The starting design was an 80-residue minibinder, modelled with two helices lying against its target, a BON domain-containing protein.

Target sequence: MAILAVFQPALAQNQPDNSGQNKQQNTTADQQSSASSDRQMTAKIRKALVADKKLSMYAHNVKIIVRQGAVTLKGPVHSDDEKQKIQDLAAQIAGADKVTNQITVQPQ

Starting binder sequence: MSKKEEEFLIKNMEGALNEMEDKLNDASMKTPEGKEELRIIVENLKKSMKFFKKLLKTEKLRELYRRMQEIYEKLKKMLD

Predicted starting complex, target first:
Amino acid sequence: MAILAVFQPALAQNQPDNSGQNKQQNTTADQQSSASSDRQMTAKIRKALVADKKLSMYAHNVKIIVRQGAVTLKGPVHSDDEKQKIQDLAAQIAGADKVTNQITVQPQ
Amino acid sequence: MSKKEEEFLIKNMEGALNEMEDKLNDASMKTPEGKEELRIIVENLKKSMKFFKKLLKTEKLRELYRRMQEIYEKLKKMLD
Repeated sequence: MAILAVFQPALAQNQPDNSGQNKQQNTTADQQSSASSDRQMTAKIRKALVADKKLSMYAHNVKIIVRQGAVTLKGPVHSDDEKQKIQDLAAQIAGADKVTNQITVQPQ
Repeated sequence: MSKKEEEFLIKNMEGALNEMEDKLNDASMKTPEGKEELRIIVENLKKSMKFFKKLLKTEKLRELYRRMQEIYEKLKKMLD
């Protein structure tokens, strides 16, 4: 019934506000919700860690901090082997250049 | 279990519980992405509780276990 073009395209694509369409497309769920993307990555890394039954409970409880795709790993574990395995799992998901490993090793 | 081992275990689990408690107050955990992470955390906490149940020889461990149960129930409620 009403011409939808009259509401939006009266502003025409090459009018001053068609750049906002790129901006709004760019600012949809993926862009404006980098926190949501970081949440997804956190869950993926935690899932990989807890699914590995050869890792100790300490490894399953490490802190995973993801901010804008950058991963920081923190917490105590029992061995350098576990520290390395946790880093490898995170790197497979986030990329090795995105992982900062701050895990501490506390031997018994 | 040695006293050092007990302290390390408590430190590890307390850090995890503090993080979980922060998530209880985080509205983003109610999104589909947040609920996926919560599900994983709840299952891992349940496994941790089974492990700890066999170690409740000190008051510190019993207090920690009680806190684990409390947070577990709160997290389950967030999942509906």

On binder helix 1, Phe8 and Asn12 sat against the target's Tyr58 and Pro76, while Glu19 paired with target Arg46. On helix 2, Glu37 formed salt bridges with the target's Arg39 and Arg46, Ile40 rested on the same target helix, and Phe51 and Phe52 covered target Met57. All structures and outcomes described here were computed, and none was confirmed by experiment.

In the first step, predicted affinity after G15T stood far below that of the starting design. Binder Gly15 had made no stable contact, and the threonine variant could not be placed reliably on the target, so the contacts left the loss unexplained.

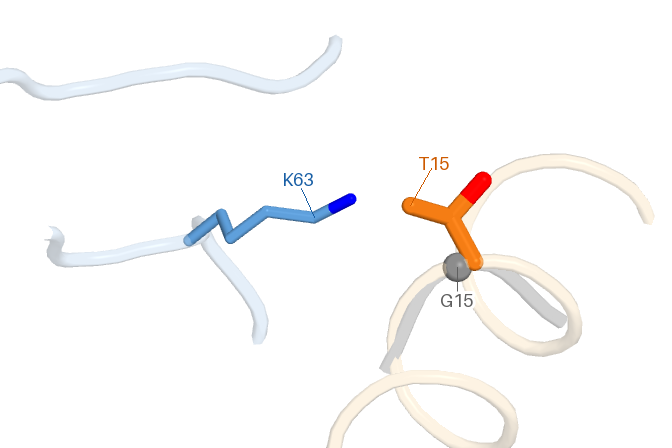
G15T is overlaid on the earlier pose near target Lys63, with the old residue in gray, the new in orange and the target's residues in blue. These views use one predicted model apiece and draw its polar contacts as dashes; the text counts only contacts that most of the models share.

L9M gave a much worse predicted binder. Leu9 had rested against the target's Met57 and Tyr58, whereas the variant had no dependable binding mode. A flexible, unbranched methionine may have fitted this hydrophobic patch less well than a branched side chain.

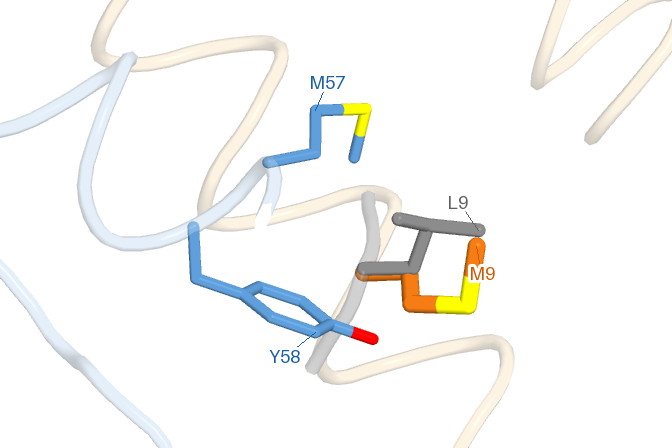
L9M is overlaid on the earlier pose beside target Met57 and Tyr58.

With I40D, computed affinity was greatly diminished. Ile40 had lain against the target's Ala43, Arg46 and Lys47, and the variant yielded no credible complex. This design may have depended on that nonpolar packing.

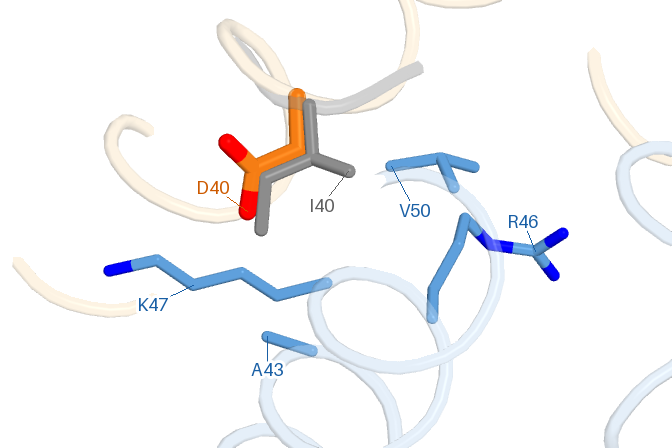
I40D is overlaid on the earlier pose beside target Ala43, Arg46, Lys47 and Val50.

M13S rendered the binder far less potent in predicted binding. Met13 had only grazed the target's Met57 and Asn61, which hardly explained why the serine variant lacked a settled pose.

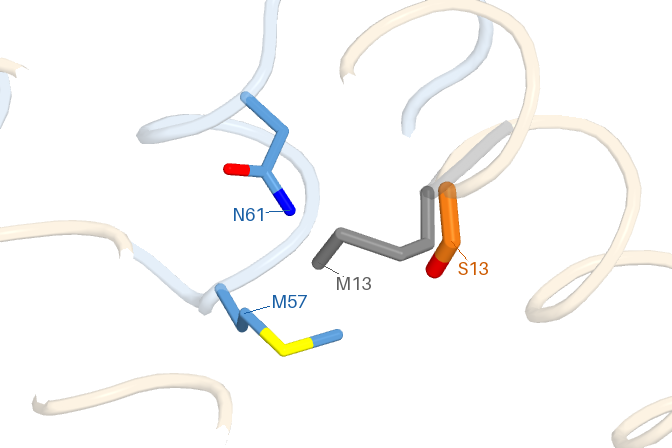
M13S is overlaid on the earlier pose near target Met57 and Asn61.

The E19D+E37P+N44S variant was predicted to bind far less tightly than the starting design. The original glutamates had both paired with target Arg46, and Asn44 had hydrogen-bonded to target Asn61; no reliable arrangement replaced these contacts. Proline may have distorted helix 2, but the mutations' effects could not be separated.

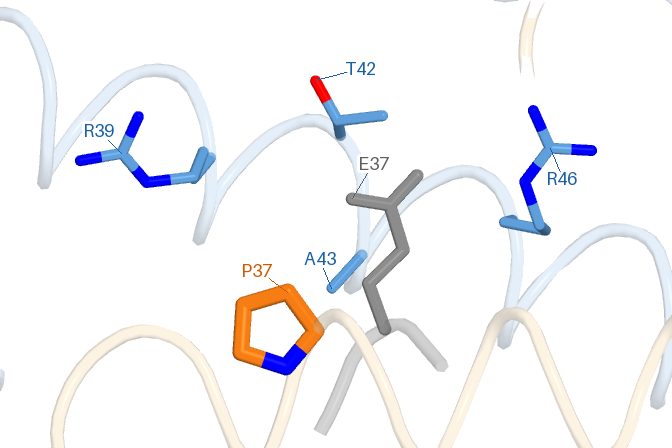
E37P is shown with target Arg39, Thr42, Ala43 and Arg46.

According to the model, K11T severely weakened the interface, leaving the binder's position uncertain. Lys11 had merely brushed target Gln106, so direct contacts offered little explanation.

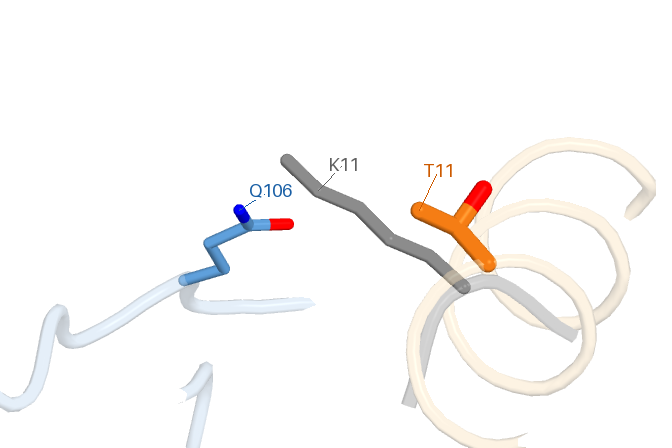
K11T is overlaid on the earlier pose near target Gln106.

Expected affinity after F8A fell far below that of the starting design. The binder's ring had nestled among the target's Tyr58, Pro76, Val77, His78 and Gln106. No convincing complex remained, probably because a methyl group could not fill that space.

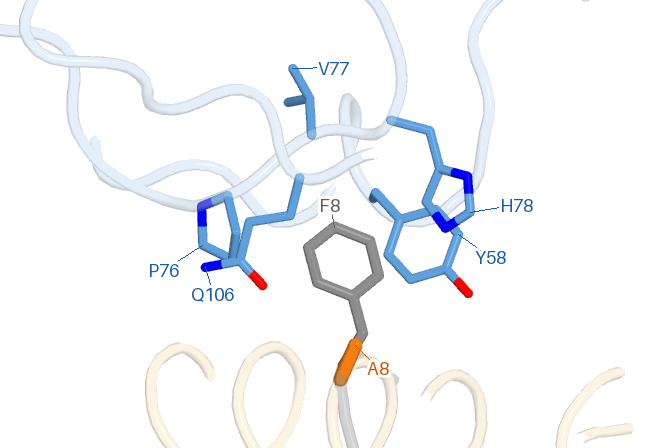
F8A is overlaid on the earlier pose among target Tyr58, Pro76, Val77, His78 and Gln106.

N12G+E33L+I41D produced a far poorer predicted binder, with no trustworthy pose. Asn12 had hydrogen-bonded to the target backbone at Tyr58 and Pro76, Glu33 had bonded to target Ser36, and Ile41 had leaned on target Arg46. Lost hydrogen bonds, altered packing or glycine's flexibility could each have contributed.

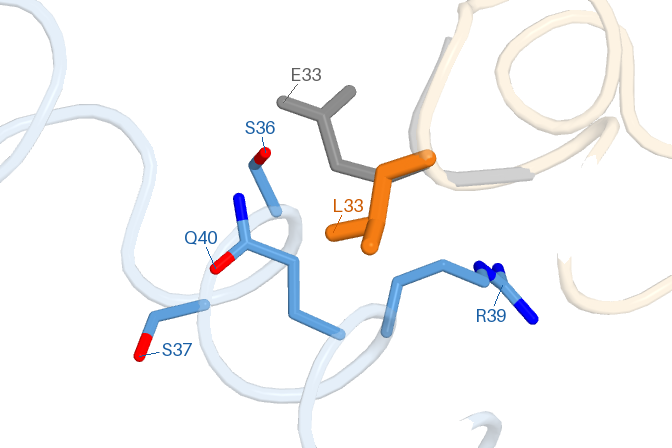
E33L is overlaid on the earlier pose beside target Ser36, Ser37, Arg39 and Gln40.

Modelled affinity dropped sharply with E37D, and no defined binding mode emerged. Glu37 had reached the target's Arg39 and Arg46 while lying against Thr42 and Ala43. Aspartate kept the charge but was one methylene shorter, suggesting that reach mattered.

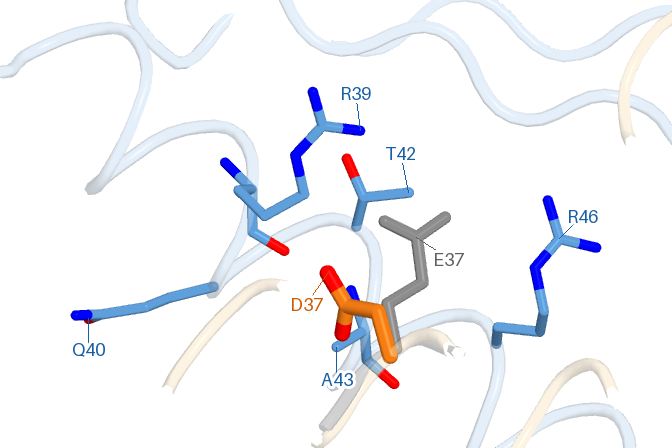
E37D is overlaid on the earlier pose beside target Arg39, Thr42, Ala43 and Arg46.

N18E made the binder far more potent in predicted binding. Asn18 had lacked a steady partner, whereas Glu18 formed a salt bridge with Lys63 on a target strand, plausibly giving helix 1 another anchor. Binder Lys4 also gained a backbone hydrogen bond to target Gln106. This variant became the current lead.

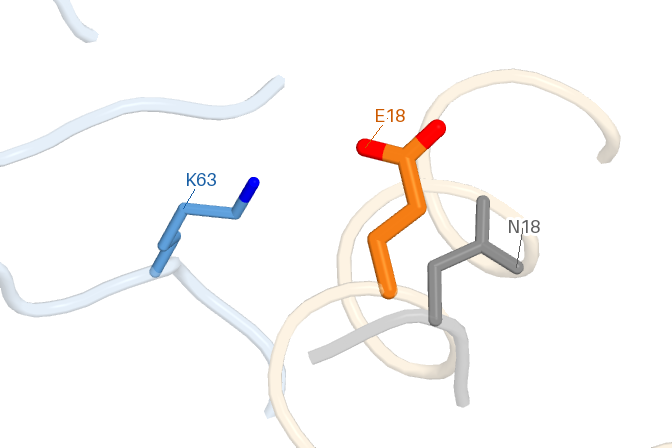
N18E is shown with target Lys63.

Made on this background, G15T was predicted to give a tighter complex than the current lead. Gly15 had scarcely met target Lys63, but Thr15 packed against it, and binder Asp22 gained a salt bridge to the same lysine. Given its opposite effect earlier, threonine apparently helped only once Glu18 was present. N18E+G15T was carried forward.

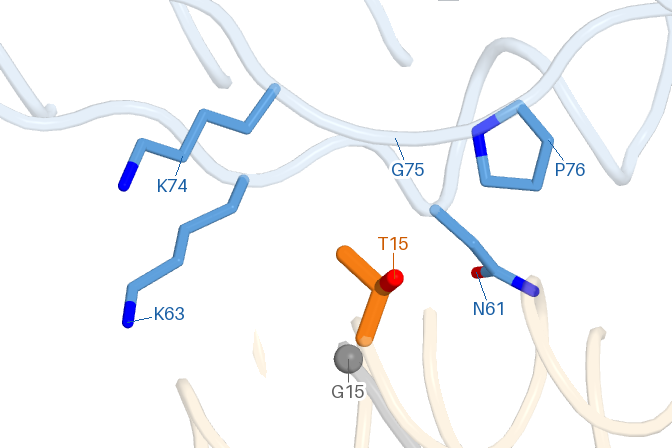
G15T is shown with target Asn61, Lys63, Lys74, Gly75 and Pro76.

In the model, N44H left the interface about as strong as before, and it was not kept. Histidine preserved asparagine's packing on target Val50 and its hydrogen bonds to target Asn61 and the His60 backbone, which may explain the tolerance. Added packing on His60 brought no evident benefit.

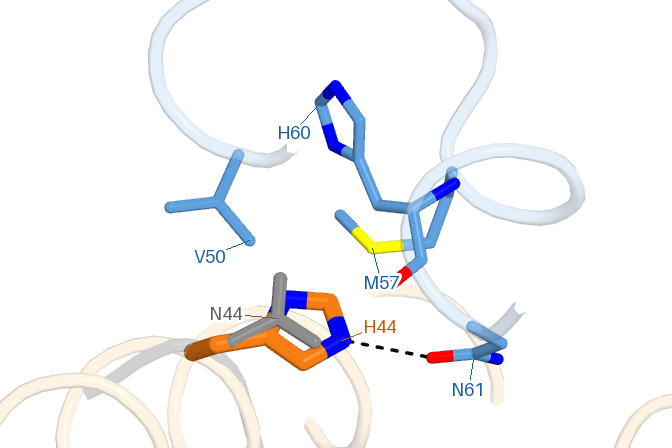
N44H is shown with target Val50, Met57, His60 and Asn61.

Predicted affinity after K11W stood roughly level with that of the current lead, which remained in place. Where lysine had only skimmed target Pro76, tryptophan lay against both it and target Thr104. Binder Glu18, however, lost its salt bridge to target Lys63, perhaps cancelling the gain.

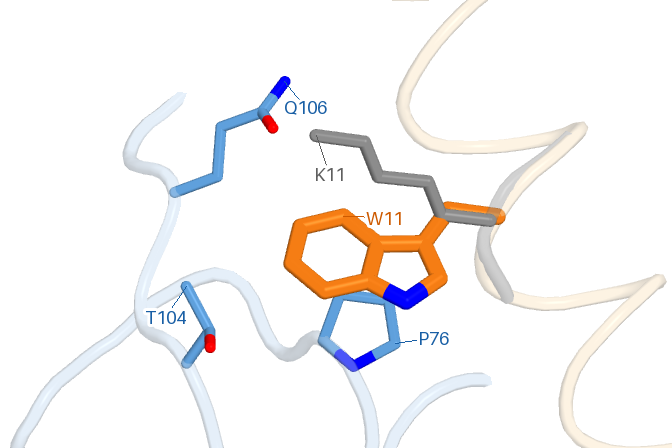
K11W is shown with target Pro76, Thr104 and Gln106.

E37N yielded a much worse predicted binder that could not be positioned with confidence. In the current lead, Glu37 paired with target Arg46 and touched target Thr42 and Ala43. A shorter, neutral amide presumably could not replace that ion pair.

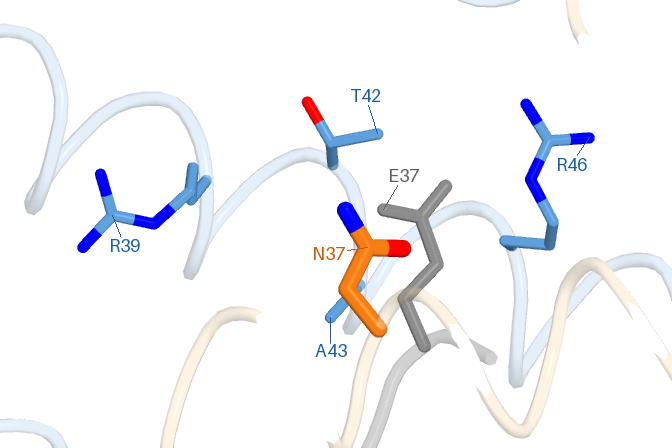
E37N is shown with target Arg39, Thr42, Ala43 and Arg46.

With F8V, computed affinity was greatly reduced relative to the current lead. Valine still met the target's Tyr58, Pro76 and Gln106 but no longer reached Val77 or His78. Binder Glu18 and Asp22 also lost their salt bridges to target Lys63, suggesting that the ring had helped seat the whole helix.

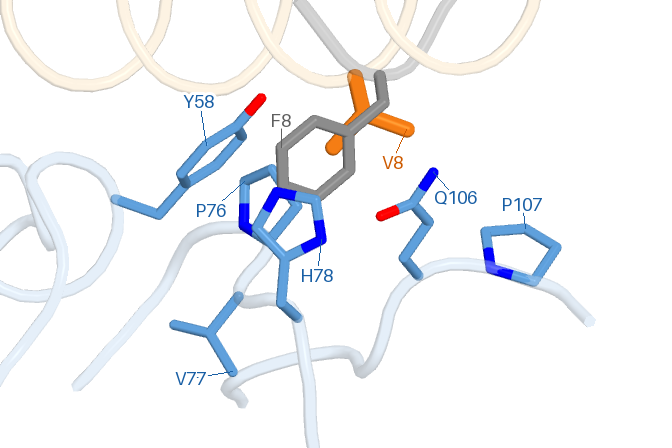
F8V is shown with target Tyr58, Pro76, Val77, His78 and Gln106.

N12F made the binder neither clearly more nor less potent in predicted binding, and was set aside. Asparagine's hydrogen bonds to the target's Tyr58, Asn61 and Pro76 gave way to aromatic packing on the same residues, which seemingly compensated.

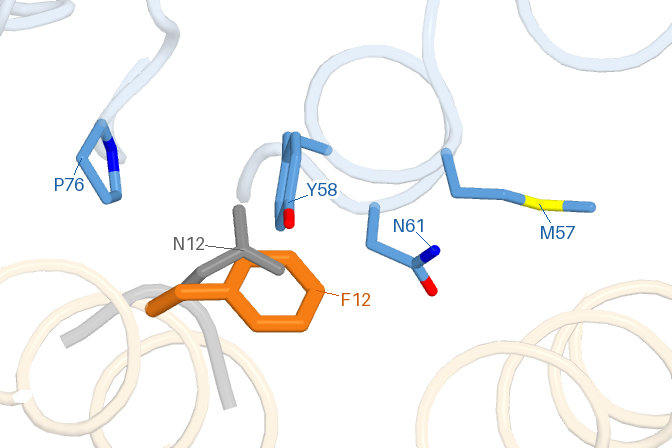
N12F is shown with target Met57, Tyr58, Asn61 and Pro76.

The I40D variant of the current lead was expected to bind about as tightly as its parent, and was not adopted. Aspartate gave up isoleucine's packing on target Ala43 and Arg46 but formed a salt bridge with target Lys47. That pairing, together with the added hold on target Lys63, may have offset a change the starting design could not bear.

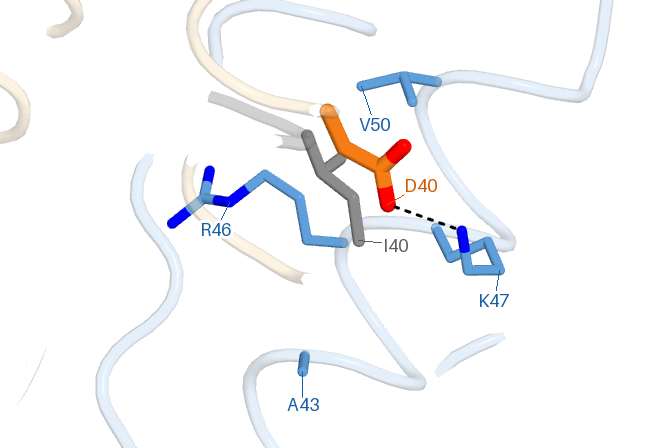
I40D is shown with target Ala43, Arg46, Lys47 and Val50.

The model indicated that E37H drastically weakened the interface, leaving no reliable pose. Histidine lacked the negative charge with which Glu37 had engaged target Arg46, again pointing to a need for a long acidic side chain.

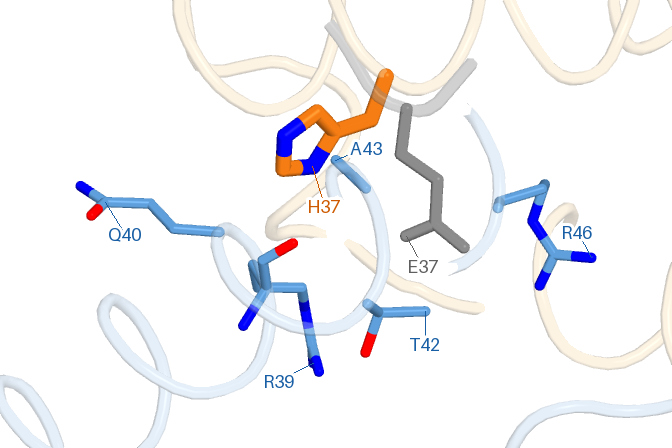
E37H is overlaid on the earlier pose beside target Arg39, Thr42, Ala43 and Arg46.

Predicted affinity after L9I+E19D+I41F stood above that of the current lead, and all three mutations were kept. Like their predecessors, Ile9 touched target Tyr58, Phe41 lay on target Arg46, and Asp19 paired with that arginine, although glutamate's hydrogen bond to the backbone of target Ile64 was lost. Elsewhere, binder Met29 gained packing on target Arg39. An aromatic ring can suit arginine's flat, charged group, but no single mutation could be credited.

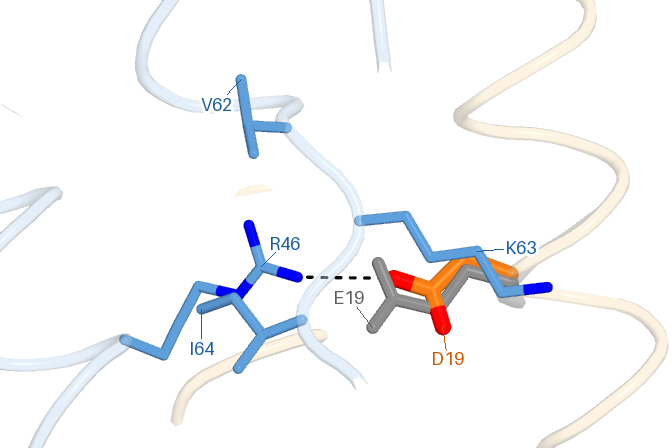
E19D is shown with target Arg46, Val62, Lys63 and Ile64.

The best design overall was therefore L9I+G15T+N18E+E19D+I41F, which had a confidently modelled interface and was predicted to bind far better than the start.

Final binder sequence: MSKKEEEFIIKNMETALEDMEDKLNDASMKTPEGKEELRIFVENLKKSMKFFKKLLKTEKLRELYRRMQEIYEKLKKMLD

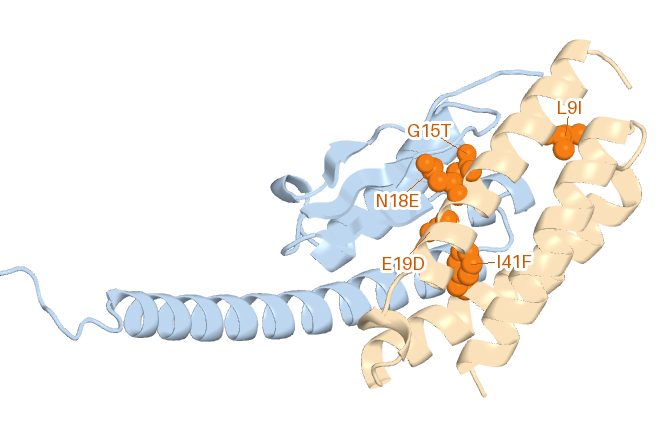
The final complex is shown with the target in pale blue, the binder in pale orange and the side chains that differ from the start as orange spheres.

Taken together, the predictions favored a large aromatic side chain at binder position 8, against the target's Tyr58 and Pro76 to His78 loop, and glutamate at position 37, within reach of target Arg39 and Arg46. They also favored acidic residues around target Lys63, chiefly binder Glu18, accompanied by Asp22 and with Thr15 helpful only in that setting. The best design combined these with a branched hydrophobic residue at position 9, and with an acid at 19 and phenylalanine at 41 facing target Arg46.

Once Lys63 was engaged, the binder tolerated Trp11, Phe12, Asp40 or His44 without predicted gain. The predictions disfavored small side chains at position 8 and shorter or uncharged ones at position 37. In the starting background they also disfavored Met9, Thr11 and Ser13, the latter two showing that even positions at the edge of the interface could be costly to change.